# Mutational analysis of a minibinder against a Moraxella single-strand binding protein

Target sequence: MITMNVNLIGASSVNFTTDEGAKYDYIKLIVLLENKTGYGSTSQVFKYEVSSLELDKEFSFIEPNKVYPCELHGEFKSNGKTAEFVASKVIFKSQQAKN

Starting binder sequence: GYTEKEAEKLAEKIKEEIEKDPSKKDEFELDKYKVKDNFAIFSVKGGTYKGWYLIAVFDNDGKIAEVLVLPQ

The target is a Moraxella protein of the single-strand binding protein family, possibly one domain of it. The site comprises strand residues Ile2 to Asn5, Leu33, Glu34, Phe46, Glu75, Phe76, Ser78 and Ala83 to Phe85, together with loop residues Lys36, Thr37 and Gly80 to Thr82. The 72-residue binder meets it with four strands and their loops, and its own Lys36 forms a salt bridge with target Glu75.

All structures and binding outcomes here are computed rather than measured. Each round mutates the current lead, initially the starting binder, and is compared with it.

## Round 1: Asn38→Ile/Val57→Ile

Binder Asn38, in a loop, hydrogen-bonds to target Ser78, and Val57, in strand 3, rests against target Thr82. The pair is a predicted regression from the current lead and is dropped. No reliable bound structure emerges. Isoleucine cannot make the asparagine's hydrogen bond, although added bulk at position 57 could also be responsible.

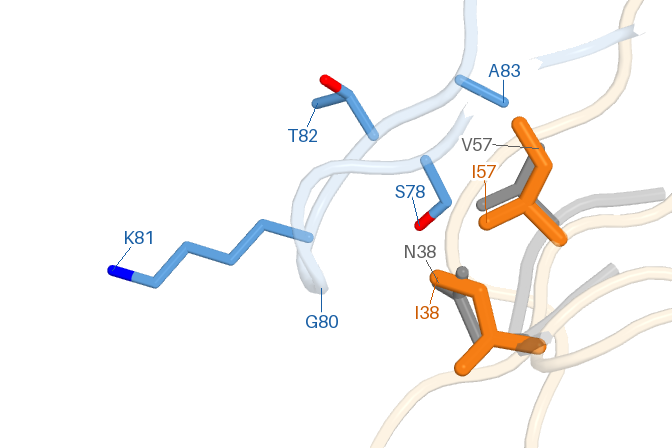
Asn38→Ile/Val57→Ile near target Ser78 and Gly80 to Ala83, with old side chains in gray, new ones in orange and target residues in blue. These views use one predicted model apiece and draw its polar contacts as dashes; the text counts only contacts that most of the models share.

## Round 2: Ala7→Leu

Binder Ala7 lies in helix 1 and has no persistent contact with the target. There is reason to expect that this mutation makes binding stronger, and the variant becomes the current lead. Leu7 does not reach the target either, and binder Leu68 loses contact with target Ala83. The contacts do not explain the gain, which may arise within the binder's own fold.

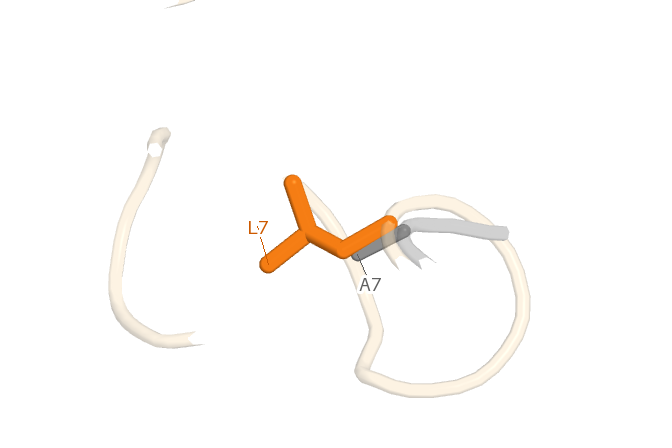
Ala7→Leu, with no target residue near enough to draw.

## Round 3: Phe39→Val/Tyr53→Leu

Binder Phe39, in strand 2, lies against target Phe76 and Ala83. Tyr53, in strand 3, covers target Ile2 and Met4 and hydrogen-bonds to the Thr3 backbone. The variant is predicted to lose affinity and is discarded. Its placement on the target is uncertain. Removing both aromatic rings may leave this nonpolar surface poorly covered, but their effects cannot be separated.

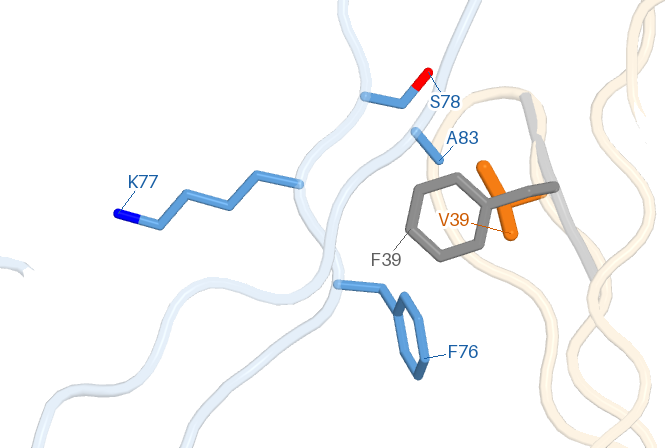
Phe39→Val beside target Phe76, Lys77, Ser78 and Ala83.

## Round 4: Asp37→His/Ile41→Arg

Binder Asp37, in a loop, only grazes target Ser78, while Ile41, in strand 2, contacts target Phe76. With these mutations, engagement will likely be severely impaired, so the current lead stands. No dependable complex is obtained. The cost of burying a charged arginine against Phe76 is a plausible cause, though His37 is not tested separately.

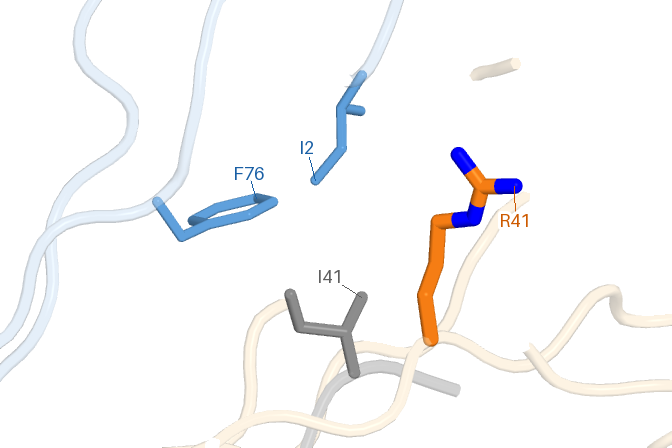
Ile41→Arg near target Ile2 and Phe76.

## Round 5: Phe39→Leu/Glu66→His

Binder Phe39 contacts target Phe76 and Ala83, and Glu66, in strand 4, hydrogen-bonds to target Thr82. In predicted binding, the variant is far superior to the current lead and replaces it. Leu39 keeps the ring's partners and adds target Ser78, His66 rests against Thr82 without the hydrogen bond, and binder Leu68 regains target Ala83. Leucine may let the surfaces settle closer, or histidine may suit the Thr82 loop better than a carboxylate; the credit belongs to the pair.

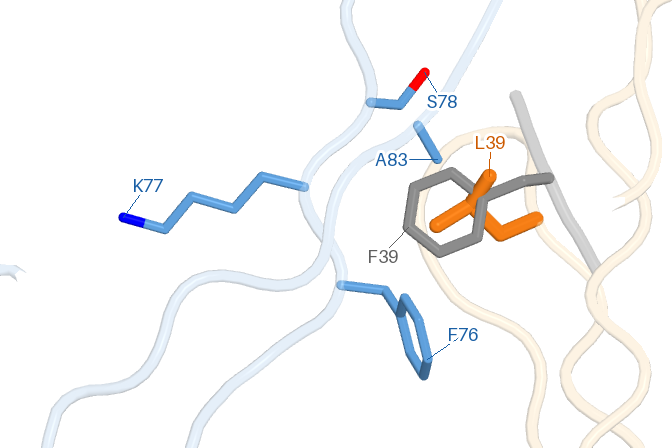
Phe39→Leu beside target Phe76, Lys77, Ser78 and Ala83.

## Round 6: Tyr53→Lys/Leu70→Met

Binder Tyr53 touches target Ile2 and hydrogen-bonds to the Thr3 backbone. Leu70, in strand 4, sits among target Met4, Phe46 and Phe76. The pair counts as a heavy loss for predicted binding and is not retained. The binder has no well-defined bound position. Lysine brings charge to a largely nonpolar patch, and the longer, more flexible methionine may fit less snugly than leucine.

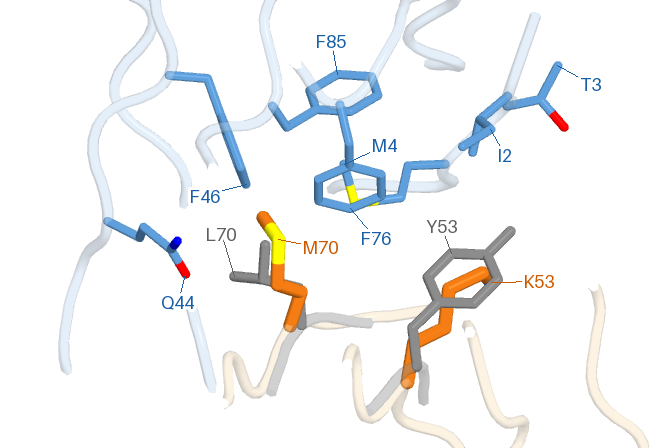
Tyr53→Lys/Leu70→Met with target Ile2, Thr3, Met4, Phe46 and Phe76 among the residues shown.

## Round 7: Leu39→Met/Tyr49→Ile

Binder Leu39 contacts target Phe76, Ser78 and Ala83, and Tyr49, in a loop, lies against target Lys36. The computed result is a regression, leaving the current lead in place. Met39 trades Ala83 for target Lys77, while Ile49 still touches Lys36. The shift away from Ala83 may matter, as may the loss of a flat ring along the lysine side chain.

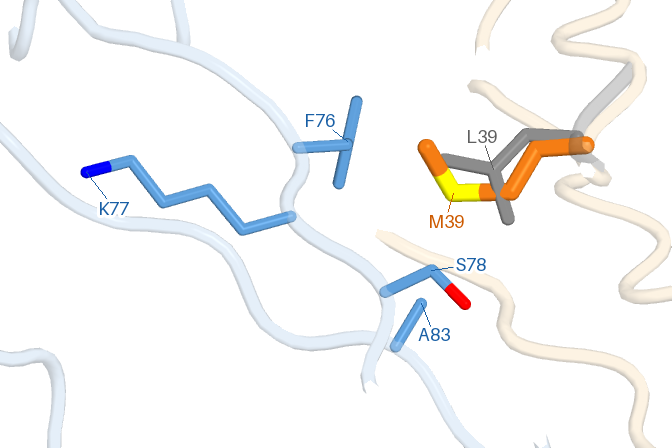
Leu39→Met beside target Phe76, Lys77, Ser78 and Ala83.

## Round 8: Asn38→Tyr/Gln72→Ser

Binder Asn38 hydrogen-bonds to target Ser78 and the Gly80 backbone. The C-terminal Gln72 bonds through its main chain to target Asn5. These mutations are expected to weaken binding and are rejected. Ser72 preserves the main-chain bonds, but Tyr38 makes no lasting contact, and binder Lys36 loses its hydrogen bond to the target Phe76 backbone. Position 38 is therefore the likelier source of the decline.

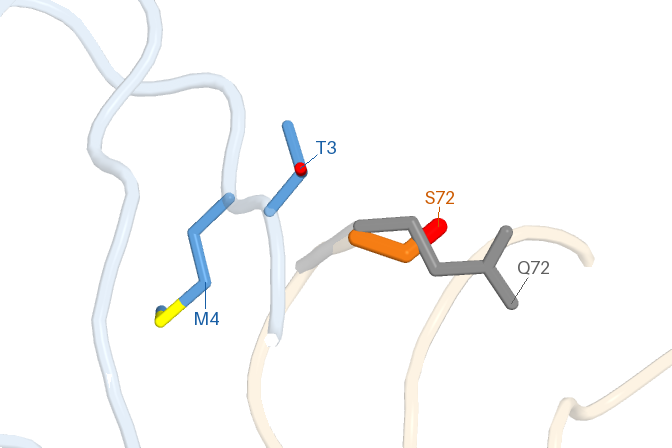
Gln72→Ser near target Thr3 and Met4.

## Round 9: Thr48→Val

Binder Thr48, in a loop, touches target Lys36 and hydrogen-bonds to it through the main chain. The variant is predicted to keep about the same affinity, and the current lead is unchanged. Val48 makes the same contacts. Valine closely matches threonine in shape, and the hydroxyl appears dispensable because the backbone supplies the hydrogen bond.

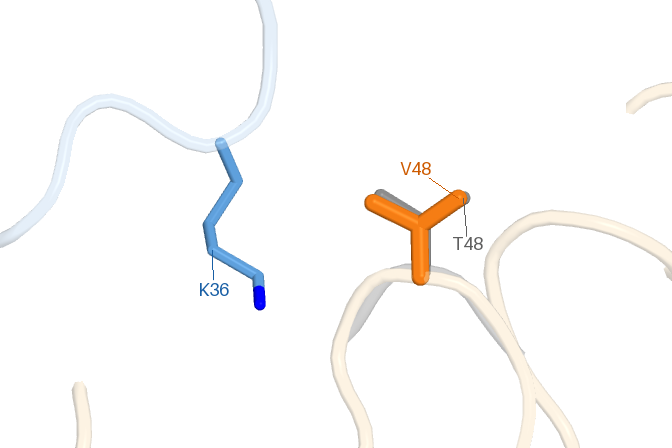
Thr48→Val beside target Lys36.

## Round 10: Tyr49→Leu/Tyr53→Arg

Binder Tyr49 contacts target Lys36, while Tyr53 contacts target Ile2 and bonds to the Thr3 backbone. If the binder takes on this pair, engagement will likely be greatly impaired, and it is set aside. Leu49 retains Lys36, and Arg53 keeps the hydrogen bond but leaves Ile2. Binder Val57 gains target Ala83, while binder Lys36 loses its bond to target Phe76. The hydrogen bond alone may not replace the ring at position 53, although Leu49 could also contribute.

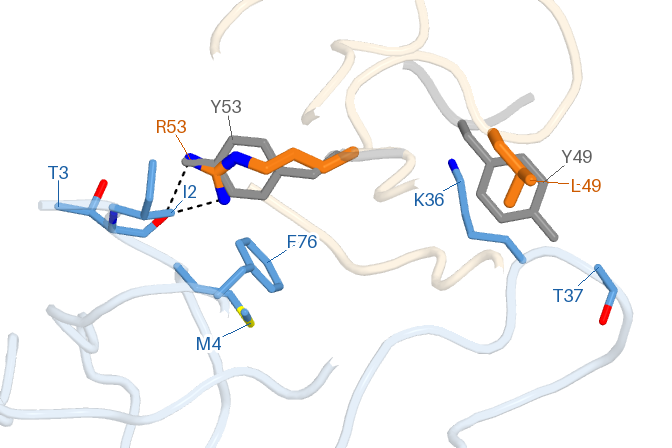
Tyr49→Leu/Tyr53→Arg with target Ile2, Thr3, Met4, Lys36, Thr37 and Phe76.

## Round 11: Thr48→Val/Ile55→Val

Binder Thr48 touches and bonds to target Lys36, and Ile55, in strand 3, contacts target Phe76. The pair presumably makes the binder superior in predicted binding, and it becomes the current lead. Both valines keep the existing contacts, and binder Val57 now reaches target Lys81. Because Thr48→Val alone is neutral, the gain probably comes from Ile55→Val or from the combination. A shorter side chain may accommodate Phe76 more comfortably.

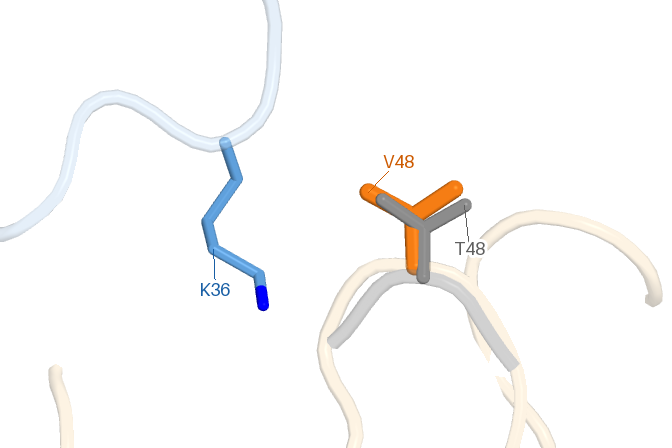
Thr48→Val next to target Lys36.

## Round 12: Leu39→Ser/Pro71→Phe

Binder Leu39 covers target Phe76, Ser78 and Ala83, and Pro71, in strand 4, contacts target Met4 and Leu33. This combination rates as a major loss for modelled binding and goes no further. The complex cannot be modelled with confidence. Serine probably leaves nonpolar surface uncovered, while phenylalanine removes proline's backbone constraint and may crowd its neighbours.

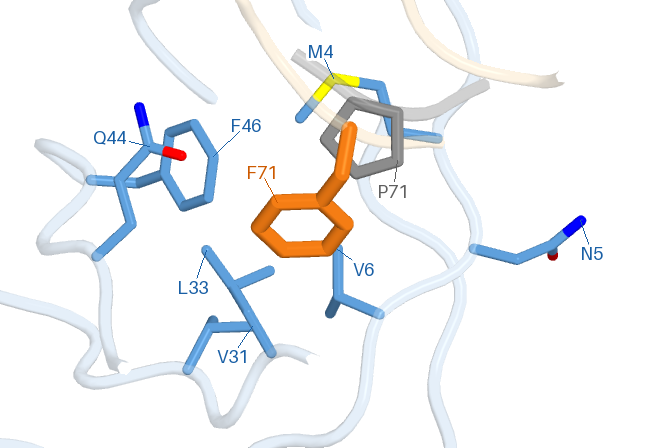
Pro71→Phe with target Met4, Asn5, Val6, Leu33 and Phe46 among the residues shown.

## Round 13: Leu70→Tyr

Binder Leu70 occupies the patch formed by target Met4, Phe46 and Phe76. The prediction is a regression from the current lead, which is kept. Tyr70 touches the same residues, but binder Leu68 loses target Phe76 and binder Pro71 loses target Met4. The larger ring may hold the adjoining parts of strand 4 away from the surface.

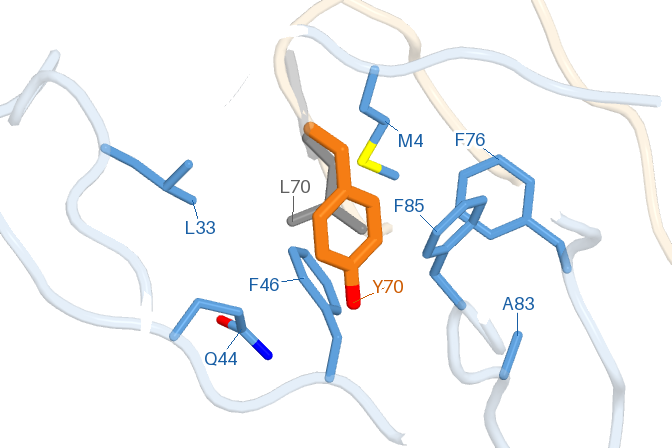
Leu70→Tyr with target Met4, Phe46, Phe76 and nearby residues.

## Round 14: Leu70→Ile

Here an isomer replaces binder Leu70 against target Met4, Phe46 and Phe76. Binding is expected to be much weaker, and the mutation is not adopted. Ile70 has the same partners, and binder Val48 loses its side-chain contact with target Lys36, which hardly explains so large a decline. Since size and hydrophobicity are essentially unchanged, the patch probably selects for leucine's shape, which branches farther from the backbone.

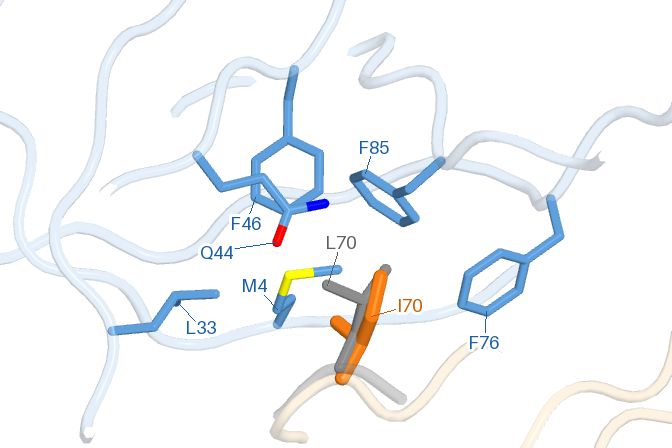
Leu70→Ile with target Met4, Phe46, Phe76 and nearby residues.

## Round 15: Glu27→Leu

Binder Glu27, in helix 2, has no stable contact with the target. The variant essentially keeps its predicted affinity and does not displace the current lead. Leu27 also stays clear of the interface, which probably accounts for the tolerance. Binder Tyr49 picks up target Thr37 without evident benefit.

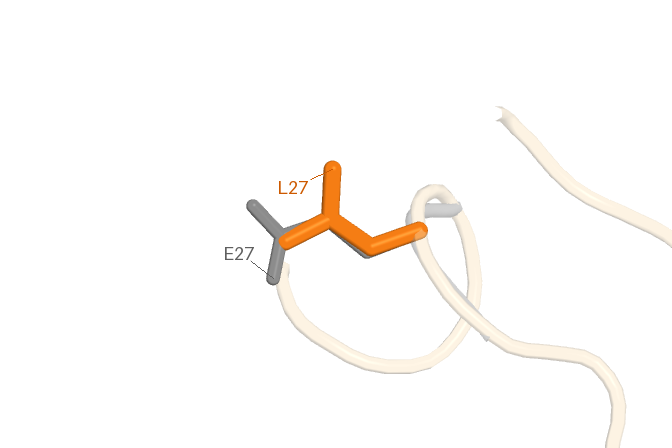
Glu27→Leu, with no target residue within drawing range.

## Round 16: Trp52→Arg/Leu68→Ala

Binder Trp52, in strand 3, lies against target Glu34 and Lys36, and Leu68, in strand 4, against target Phe76 and Ala83. With this pair, modelled engagement is sharply impaired, and the variant is discarded. Arg52 bonds to the Glu34 backbone but brings positive charge close to target Lys36, while Ala68 no longer reaches the target. Binder Lys36, Asn38 and Leu39 also lose contacts along target Phe76 to Gly80, despite gains elsewhere. Repulsion and lost nonpolar packing may both contribute.

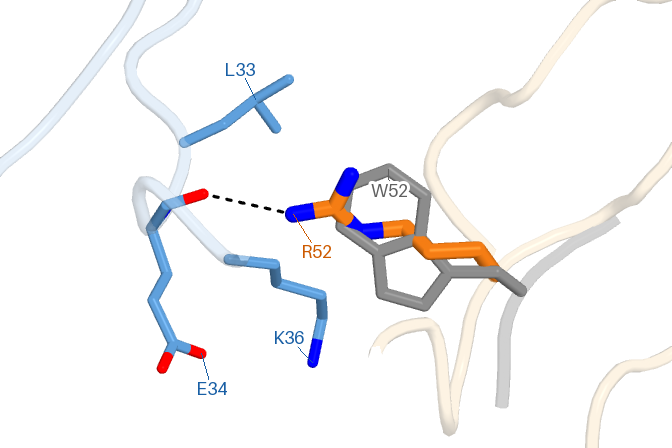
Trp52→Arg beside target Leu33, Glu34 and Lys36.

## Round 17: Asn38→Asp/Leu54→Ala

Binder Asn38 bonds to target Ser78 and the Gly80 backbone, whereas Leu54, in strand 3, makes no regular target contact. In computed binding, the variant is far inferior to the current lead and is dropped. Asp38 keeps Ser78 but loses Gly80, and binder Lys36 loses its bond to target Phe76, although binder Leu39 and Val57 gain contacts. Aspartate lacks asparagine's amide donor, which may explain the Gly80 loss. Ala54 remains off the interface but could weaken the binder's core.

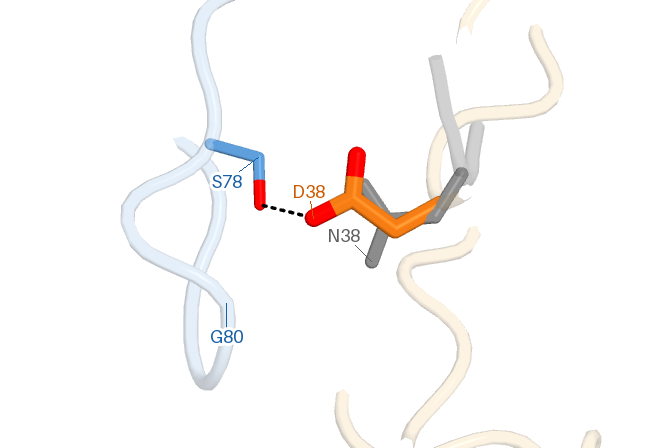
Asn38→Asp beside target Ser78 and Gly80.

## Round 18: Asn38→Val/Leu70→Ile

Binder Asn38 is hydrogen-bonded to target Ser78 and Gly80, and Leu70 contacts target Met4, Phe46 and Phe76. The pair amounts to a large loss for predicted binding, so the current lead is retained. No credible binding mode is found. Leu70→Ile is strongly unfavorable alone and could suffice, and valine additionally lacks the polar group that position 38 presents to the target.

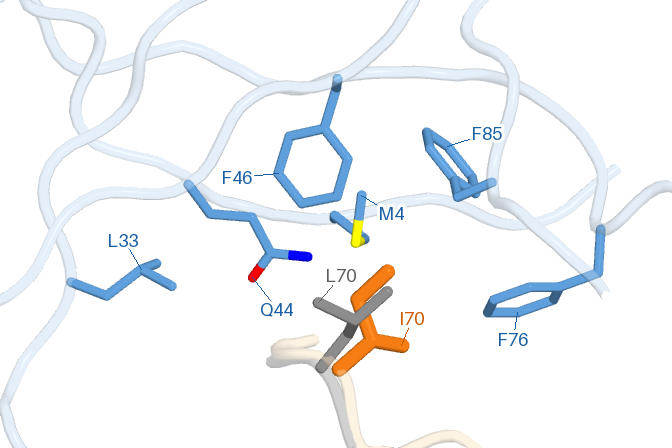
Leu70→Ile with target Met4, Leu33, Gln44, Phe46, Phe76 and Phe85.

## Final design and requirements of the target

The best design is the round 11 lead, carrying Ala7→Leu/Phe39→Leu/Thr48→Val/Ile55→Val/Glu66→His. It is predicted to bind far better than the starting binder, with a confidently modelled interface.

Final binder sequence: GYTEKELEKLAEKIKEEIEKDPSKKDEFELDKYKVKDNLAIFSVKGGVYKGWYLVAVFDNDGKIAHVLVLPQ

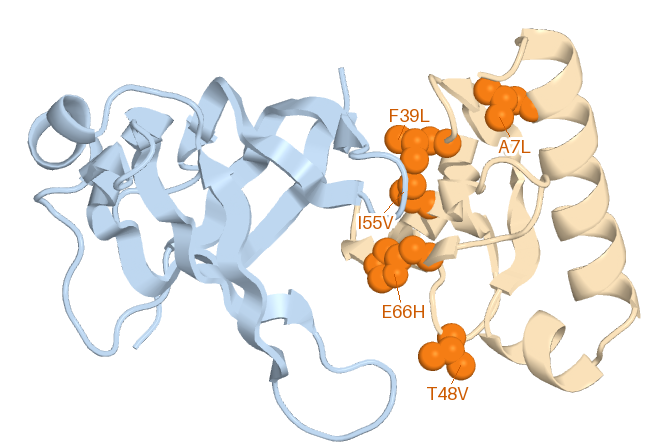
The final complex, with the target in pale blue, the binder in pale orange and side chains that differ from the start as orange spheres.

The predictions favor closely fitted nonpolar side chains around target Phe76, supplied by binder Leu39, Ile41, Val55, Leu68 and Leu70. The most direct evidence is at position 70, where leucine outperforms both tyrosine and isoleucine against target Met4, Phe46 and Phe76. Binder Pro71 extends this surface to target Leu33, and Val57 and His66 cover the Thr82 loop.

At the edges, the predictions favor keeping binder Tyr53 over target Ile2 and Thr3, Tyr49 and Trp52 against target Lys36, and Asn38 bonded to target Ser78 and Gly80, although these positions are tested only in paired mutations. Binder Lys36 pairs with target Glu75, and its bond to the Phe76 backbone is lost in several variants predicted to be weaker. Binder positions 48 and 72 hydrogen-bond through the main chain, and position 48 accepts threonine or valine.

The predictions argue against charged or very small side chains on the nonpolar patch, positive charge beside target Lys36, and replacing the amide at binder position 38. Even a substitution that preserves size and hydrophobicity can be costly if it changes the shape presented to this target.